# Mutations in a nanobody against a clostridial LysR family regulator

The starting design is a 121-residue nanobody that sits against a LysR family transcriptional regulator from Clostridia, using all three CDR loops.

Target, possibly a single domain of the protein: MQVRFKLWLEEGGEQVFGEGIYELLLAVERLGSINQAARFLHMSYRQAWGHIQKTERRLGVKLLVRQVGGPAGGGARLTPEAEDMLRRYHSFCLDVGKSLNDLYARHFIHPADG

Starting design: EVQLVESGGGLVQAGGSLRLSCAASGRTFSDYYMGWFRQAPGKERTFVARINWFGSSTYYADSVKGRFTISRDNAKNTVYLQMNSLKPEDTAIYYCAAGLVPSESGDADYWGQGTQVTVSS

Computed backbone of the complex, before any changes:
Amino acid sequence: MQVRFKLWLEEGGEQVFGEGIYELLLAVERLGSINQAARFLHMSYRQAWGHIQKTERRLGVKLLVRQVGGPAGGGARLTPEAEDMLRRYHSFCLDVGKSLNDLYARHFIHPADG
Amino acid sequence: EVQLVESGGGLVQAGGSLRLSCAASGRTFSDYYMGWFRQAPGKERTFVARINWFGSSTYYADSVKGRFTISRDNAKNTVYLQMNSLKPEDTAIYYCAAGLVPSESGDADYWGQGTQVTVSS
């Protein structure tokens, strides 16, 4: 028997950051393009861009820097704020997972006397 | 660099069970989505299952859904594939894969050498 959970952050009753936007931003960082990231994650460009914009509005920060066209063309990369959110969400999920496993063990495997 | 080593393959009769393990090097294991792929003789490698970096989300190919279960133990740097109700069609080399993003298309960052699973009728 093992504990399972889902984790997302909310503000004002709406999700502002969860695994969906985490995966999308990681794919943009790796692929350098929203369109390529969307294809990689099996969603339309419109769905991917809309998700990012909604998250930007809800968090109050920019997540992408668009590159103006040049010899190599345009694209997208993460802002420092987006990179920081990715690191924080990742570590937070790991810490919550460890804490839940410890709590599960205390209550279901090695119950305390009190 | 990440190294992945699979174990637990072998010969089993149809209807039987096997558990595959994949041991990963280093503390970077908790950075990765982990997955299993398989390659049947004369065919391309295909997706089997994947799990996110803390184990809360899993996804399965339709052909194994309900029969196979992926899990991970980040304290042991190990991912598992429990295979139940095995069929001859499950015969393949099974590969462990790791990537910073989820993938179903075989473009993971790191791969193991594979372990043979043979299901006899």

All structures and binding effects here come from computation, not experiment. Numbering is sequential along each chain and follows no antibody scheme.

In CDR1, S30 and D31 hydrogen-bond to target H90, and Y33 to target E19 and E23. In CDR2, N52 bonds to target E19, W53 lies among the target's helical residues Y22, Y89, H90, C93 and L94, and F54 bridges from the last two to target loop residue F5. In CDR3, V101 rests on target L26, R30 and F40. Each mutant is built on the best design so far, the incumbent, and compared with it.

## V to L at position 101

This mutant shows better predicted binding and becomes the incumbent. Leucine keeps valine's contacts with target L26, R30 and F40 and adds A27. Its extra reach probably fills this largely nonpolar helical patch more completely.

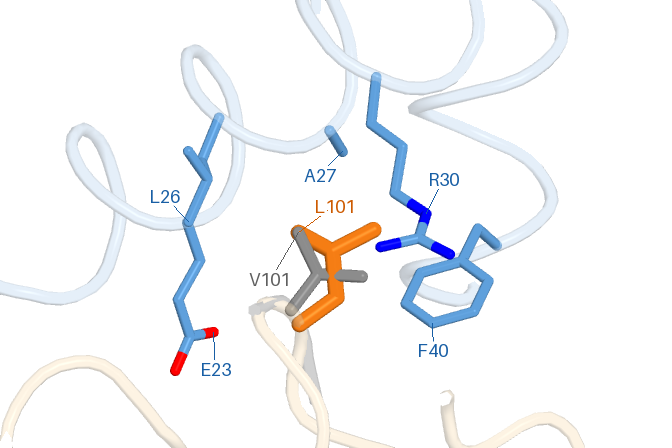
V to L at position 101 beside target L26, A27, R30 and F40, with the old side chain gray, the new one orange and target residues blue. The close-ups each come from a single predicted structure, whose polar contacts are dashed; a bond that most other predictions lack is treated as absent in the text.

## W to G at position 53, S to G at position 56

Predicted affinity drops sharply, and the pair is discarded. No reliable pose emerges. The mutations remove the binder's large ring from target Y22, Y89, H90, C93 and L94, and its serine from target F5. The ring is the likelier loss, though neither mutation is tested alone.

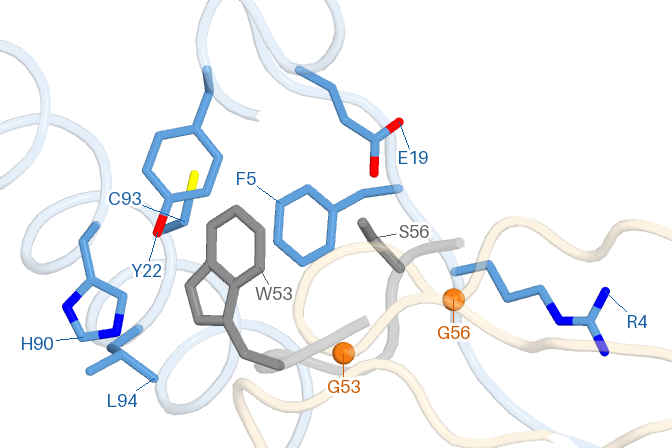
Glycines at positions 53 and 56, near target F5, Y22, H90, C93 and L94.

## S to W at position 57

This mutant looks like a worse binder than the incumbent in the model and is set aside. The CDR2 serine only grazes target E19, whereas tryptophan lies against E19 and Y89. The added contact does not explain the decline.

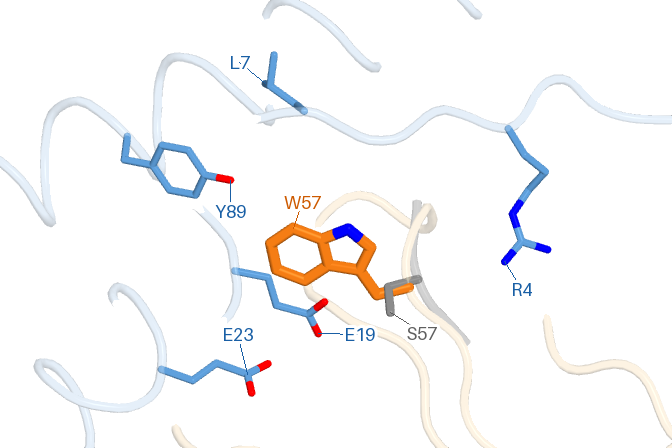
S to W at position 57, with target E19 and Y89.

## S to G at position 56, D to Y at position 107

With these mutations, the nanobody is predicted to bind more tightly, and both carry forward. Binder G56 trades side-chain contact with target F5 for a backbone-to-backbone hydrogen bond. Binder Y107 settles on target F40, which aspartate hardly reached. A hydrogen bond to target R4 also shifts from binder T58 to the backbone of I70. Glycine's flexibility and the pairing of aromatic rings could each help.

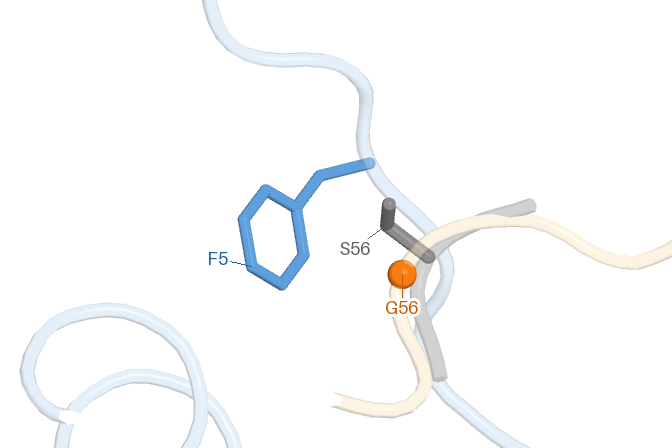
S to G at position 56, beside target F5.

## L to M at position 100

Between this mutant and the incumbent, the prediction favors neither, so leucine stays. Both CDR3 side chains rest on target R30, suggesting that either covers the arginine's hydrocarbon stem adequately.

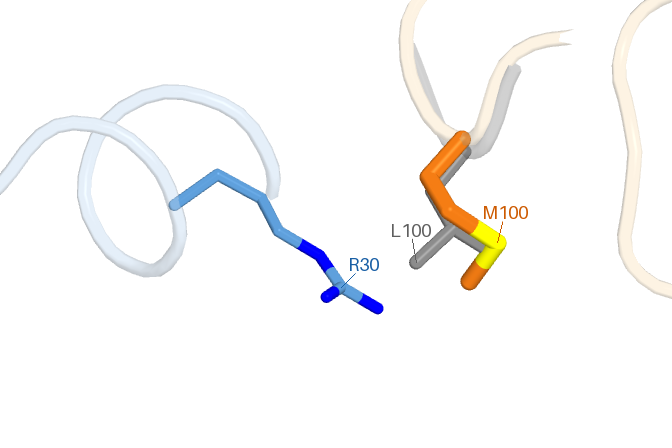
L to M at position 100, beside target R30.

## L to A at position 101

This mutation weakens predicted binding and is dropped. Alanine keeps target F40 but loses L26, A27 and R30, and binder L100 also leaves R30. Together with valine's result, this suggests the patch rewards a longer nonpolar side chain.

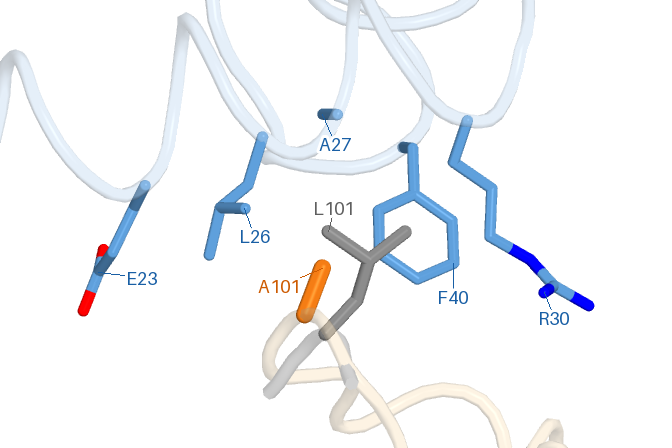
L to A at position 101, with target L26, A27, R30 and F40.

## Y to D at position 33, I to Y at position 51, L to P at position 101

The triple mutant shows far poorer predicted binding and is not kept. Its placement is uncertain, so any explanation rests on the old contacts. Aspartate replaces a hydrogen-bond partner of target E23 with a like charge, and proline removes leucine's reach while constraining CDR3. Binder I51 had only brushed target R4. Blame cannot be divided among the three.

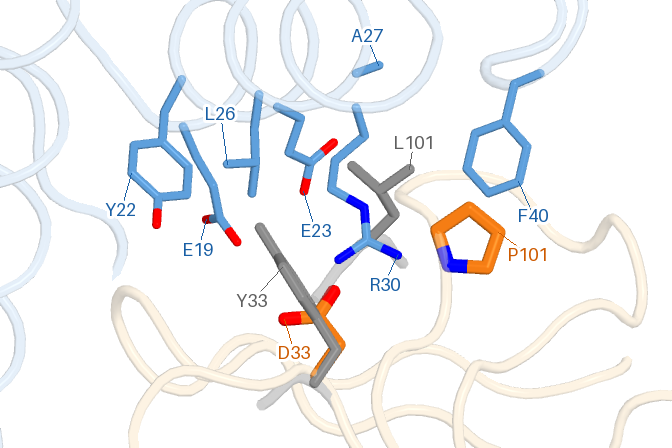
L to P at position 101 and Y to D at position 33, laid onto the earlier pose near target E23, L26 and F40.

## I to R at position 51

Computed affinity goes down, and isoleucine stays. The new CDR2 arginine sits close to target R4, where the positive charges probably repel. Some contacts form elsewhere, but binder S30 loses target H90 and L94, and binder W53 loses Y89.

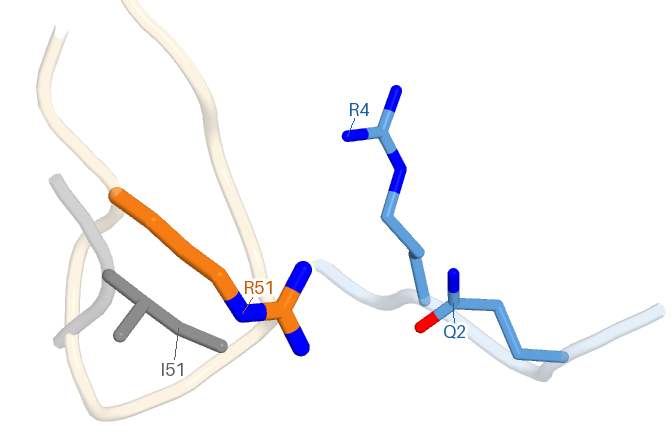
I to R at position 51, with target Q2 and R4.

## G to S at position 55, L to V at position 100, Y to D at position 107

This mutant is modelled as a much worse binder than the incumbent and is discarded. Binder S55 gains a backbone hydrogen bond with target F5, but V100 scarcely reaches target R30, and D107 puts a charge against target F40. Again binder S30 loses target H90 and L94, and W53 loses Y89. Poorer nonpolar contact may contribute, though no mutation is isolated.

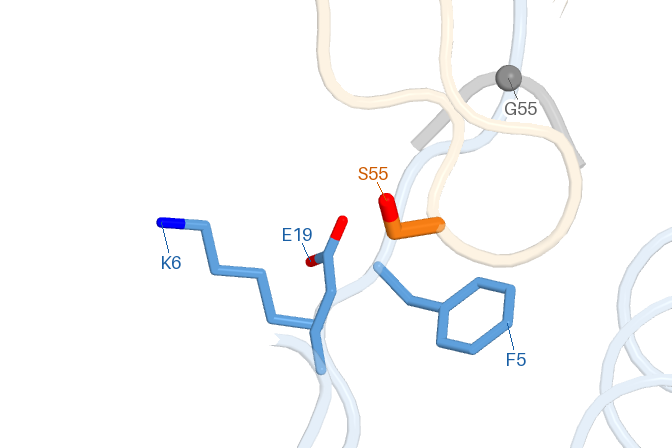
G to S at position 55 near target F5, K6 and E19, with the old binder laid onto the new pose.

## A to Y at position 108

With tyrosine here, the nanobody is expected to bind more tightly, making this the new incumbent. Neither residue contacts the target consistently, and binder G56 loses its backbone bond to target F5. The contacts do not explain the gain, though an effect on CDR3 shape is possible.

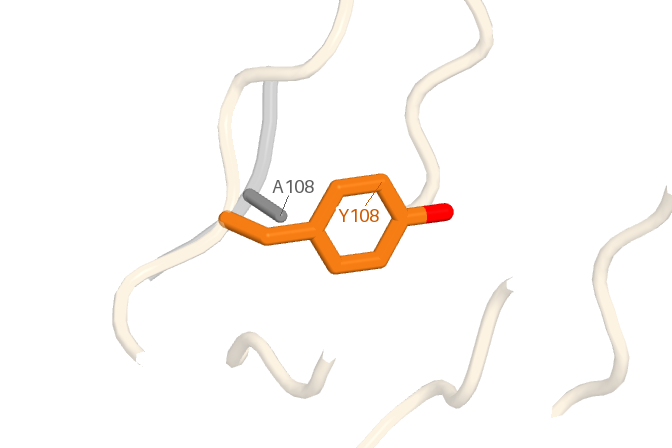
A to Y at position 108, with no target residue close enough to draw.

## S to W at position 57, with Y108 present

Of this mutant and the incumbent, the incumbent is the better predicted binder and remains. By now binder S57 hydrogen-bonds to target E19. Tryptophan instead lies on target K6 and E19 and bonds to the backbone of F5. Binder N52 loses its bond to E19, and Y33 its packing on target E23. In this setting, the ring may disturb more than it adds.

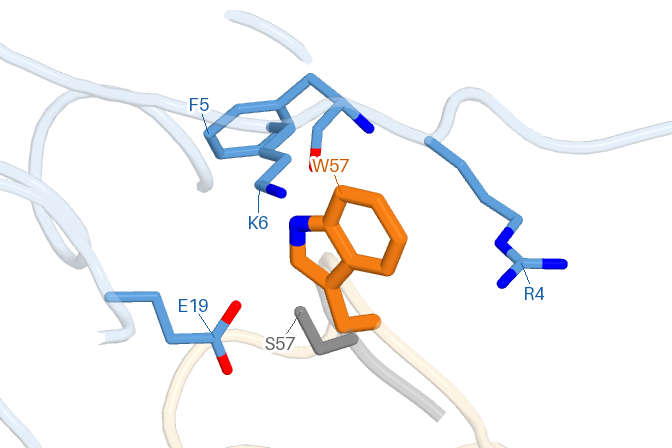
S to W at position 57, with target F5, K6 and E19.

## W to F at position 53, S to W at position 57

This pair weakens predicted binding and is set aside. Binder F53 retains target Y22, H90, C93 and L94, but loses Y89 and, lacking a ring NH, the hydrogen bonds to H90. Binder W57 exchanges serine's bond to target E19 for contact with R4 and K6, while G56 regains its backbone bond to F5. The lost side-chain bonds may account for the decline.

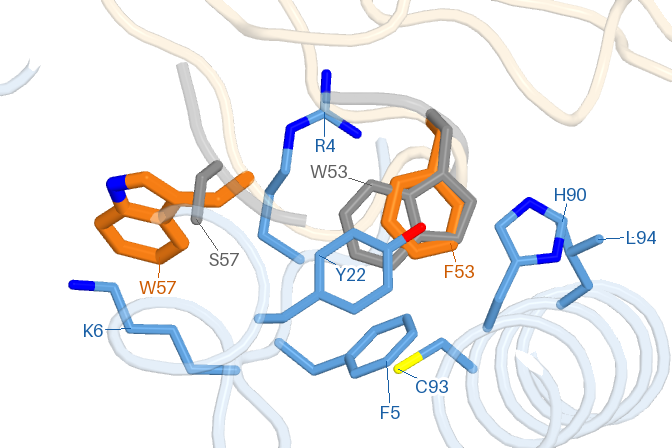
W to F at position 53 and S to W at position 57, with target R4, K6, Y22 and H90.

## F to L at position 54

This mutant shows much poorer predicted binding, so phenylalanine stays. Leucine touches the same target residues, F5, C93 and L94, but neighboring binder W53 loses its hydrogen bonds to target H90. A flat ring at 54 may seat CDR2 in a way a branched side chain cannot.

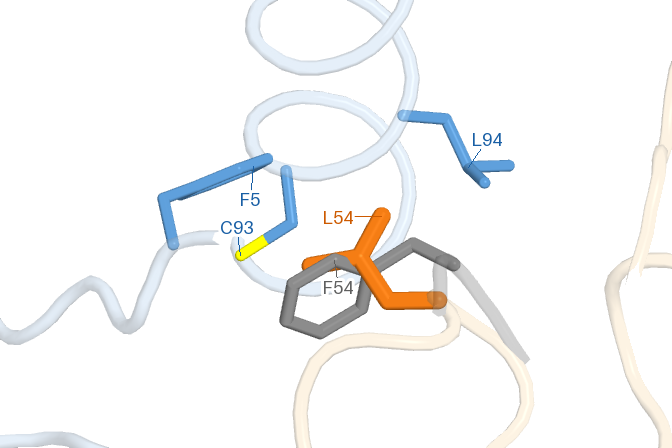
F to L at position 54, with target F5, C93 and L94.

## Y to Q at position 33, W to A at position 53

Predicted affinity falls steeply, and neither mutation is kept. The mutant has no dependable pose. It gives up the binder tyrosine on target E23 and the tryptophan among target Y22, Y89, H90, C93 and L94. Smaller side chains plausibly leave too little surface to anchor the nanobody.

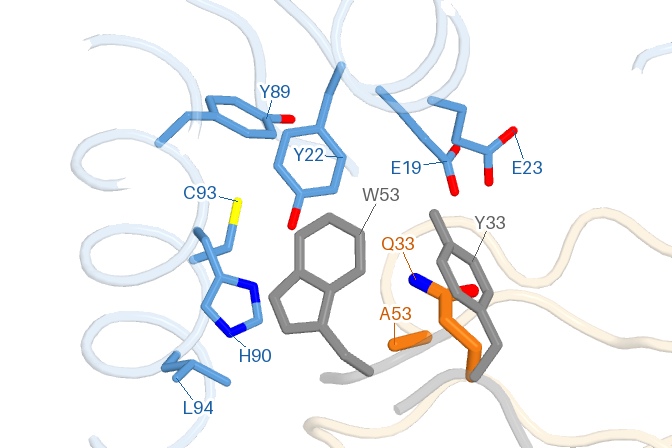
W to A at position 53 and Y to Q at position 33, with target Y22, E23, H90 and L94.

## S to H at position 103

This mutant looks like a worse binder than the incumbent in the prediction and is dropped. Histidine presses on target F40, which serine only skimmed, but binder Y107 loses that contact. The two CDR3 rings appear to compete for one surface.

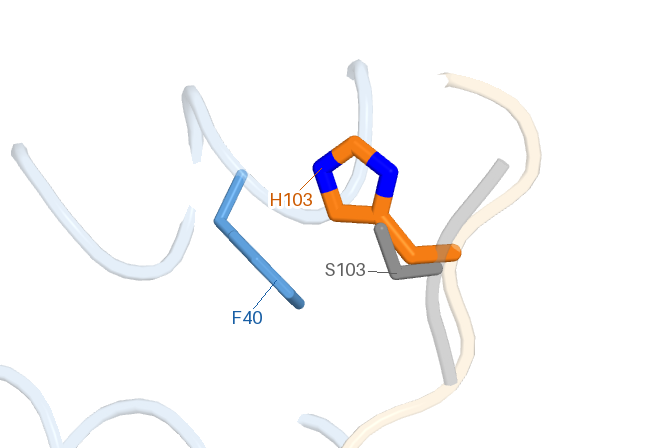
S to H at position 103, beside target F40.

## W to F at position 53, F to Y at position 54, S to W at position 57

With these mutations, the nanobody is predicted to bind more tightly, and all three carry forward. Binder F53 rests on target Y22, H90, C93 and L94, and W57 on K6 and E19. Binder Y54 keeps target F5 and C93, trades L94 for K6, and hydrogen-bonds to the backbone of L7. Binder Y33 switches its hydrogen bond from target E23 to E19.

Only Y54 separates this mutant from the earlier F53 and W57 pair, so it makes the difference in this background. Its hydroxyl probably ties CDR2 to the target loop while preserving the ring.

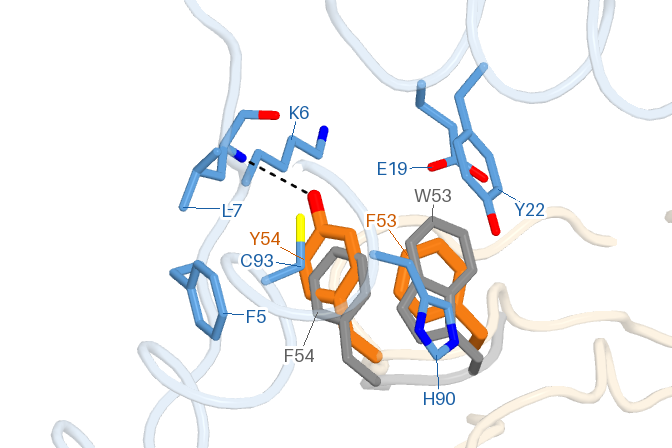
W to F at position 53 and F to Y at position 54, with target F5, K6, L7, Y22 and H90.

## N to T at position 52, F to L at position 53, T to S at position 58

Of this mutant and the incumbent, the prediction strongly favors the incumbent, which stays. No trustworthy pose is found. The mutations alter the binder's hydrogen-bond partners for target E19 and R4 and remove the ring against target Y22, H90, C93 and L94. Any of these could matter.

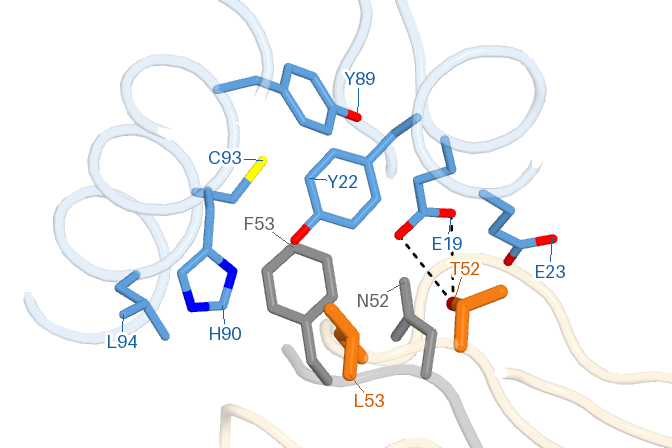
F to L at position 53 and N to T at position 52, with target E19, Y22, H90 and L94.

## N to R at position 52

This mutation greatly weakens predicted binding and is discarded. Asparagine hydrogen-bonds to target E19, while arginine forms salt bridges with both E19 and E23. However, binder S30 loses target H90 and L94, and Y33 switches its bond back to E23. The long side chain may unsettle the interface despite its complementary charge.

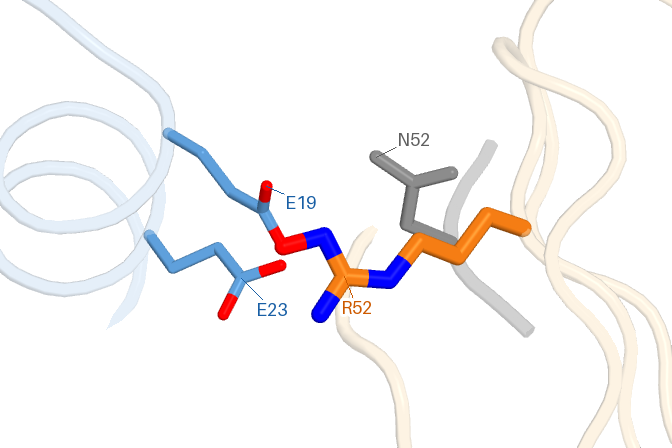
N to R at position 52, with target E19 and E23.

## The final design

The best design overall carries F53, Y54, G56, W57, L101, Y107 and Y108. It is predicted to bind far better than the start, with a confidently modelled interface.

Final sequence: EVQLVESGGGLVQAGGSLRLSCAASGRTFSDYYMGWFRQAPGKERTFVARINFYGGWTYYADSVKGRFTISRDNAKNTVYLQMNSLKPEDTAIYYCAAGLLPSESGYYDYWGQGTQVTVSS

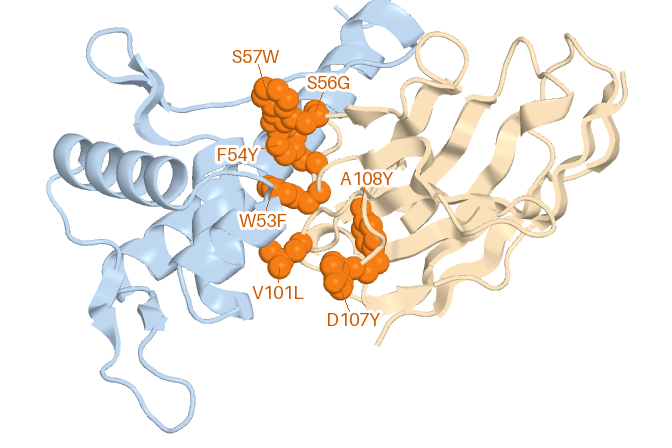
The whole final complex, with the target pale blue, the binder pale orange and side chains that differ from the start as orange spheres.

## What this target wants

The predictions favor an aromatic pair in CDR2: tryptophan or phenylalanine at binder position 53 against target Y22, H90, C93 and L94, and a ring at 54 beside target F5. Tyrosine at 54 also bonds to the target backbone, and W57 succeeds only alongside F53 and Y54. Binder Y33 and N52 supply uncharged partners for target E19 and E23, while S30 and D31 hold target H90.

In CDR3, the predictions favor leucine at 101 on the patch around target L26, A27 and F40, and leucine or methionine at 100 on target R30. Y107 and G56 help as a pair, and Y108 helps without steady contact.

They disfavor leucine at 54, alanine at 101, arginine at 51 or 52, and histidine at 103 competing for target F40. Every mutant without a ring at 53 also fares badly, although each carries other mutations. A new contact is favored only if the rest of the interface can accommodate it.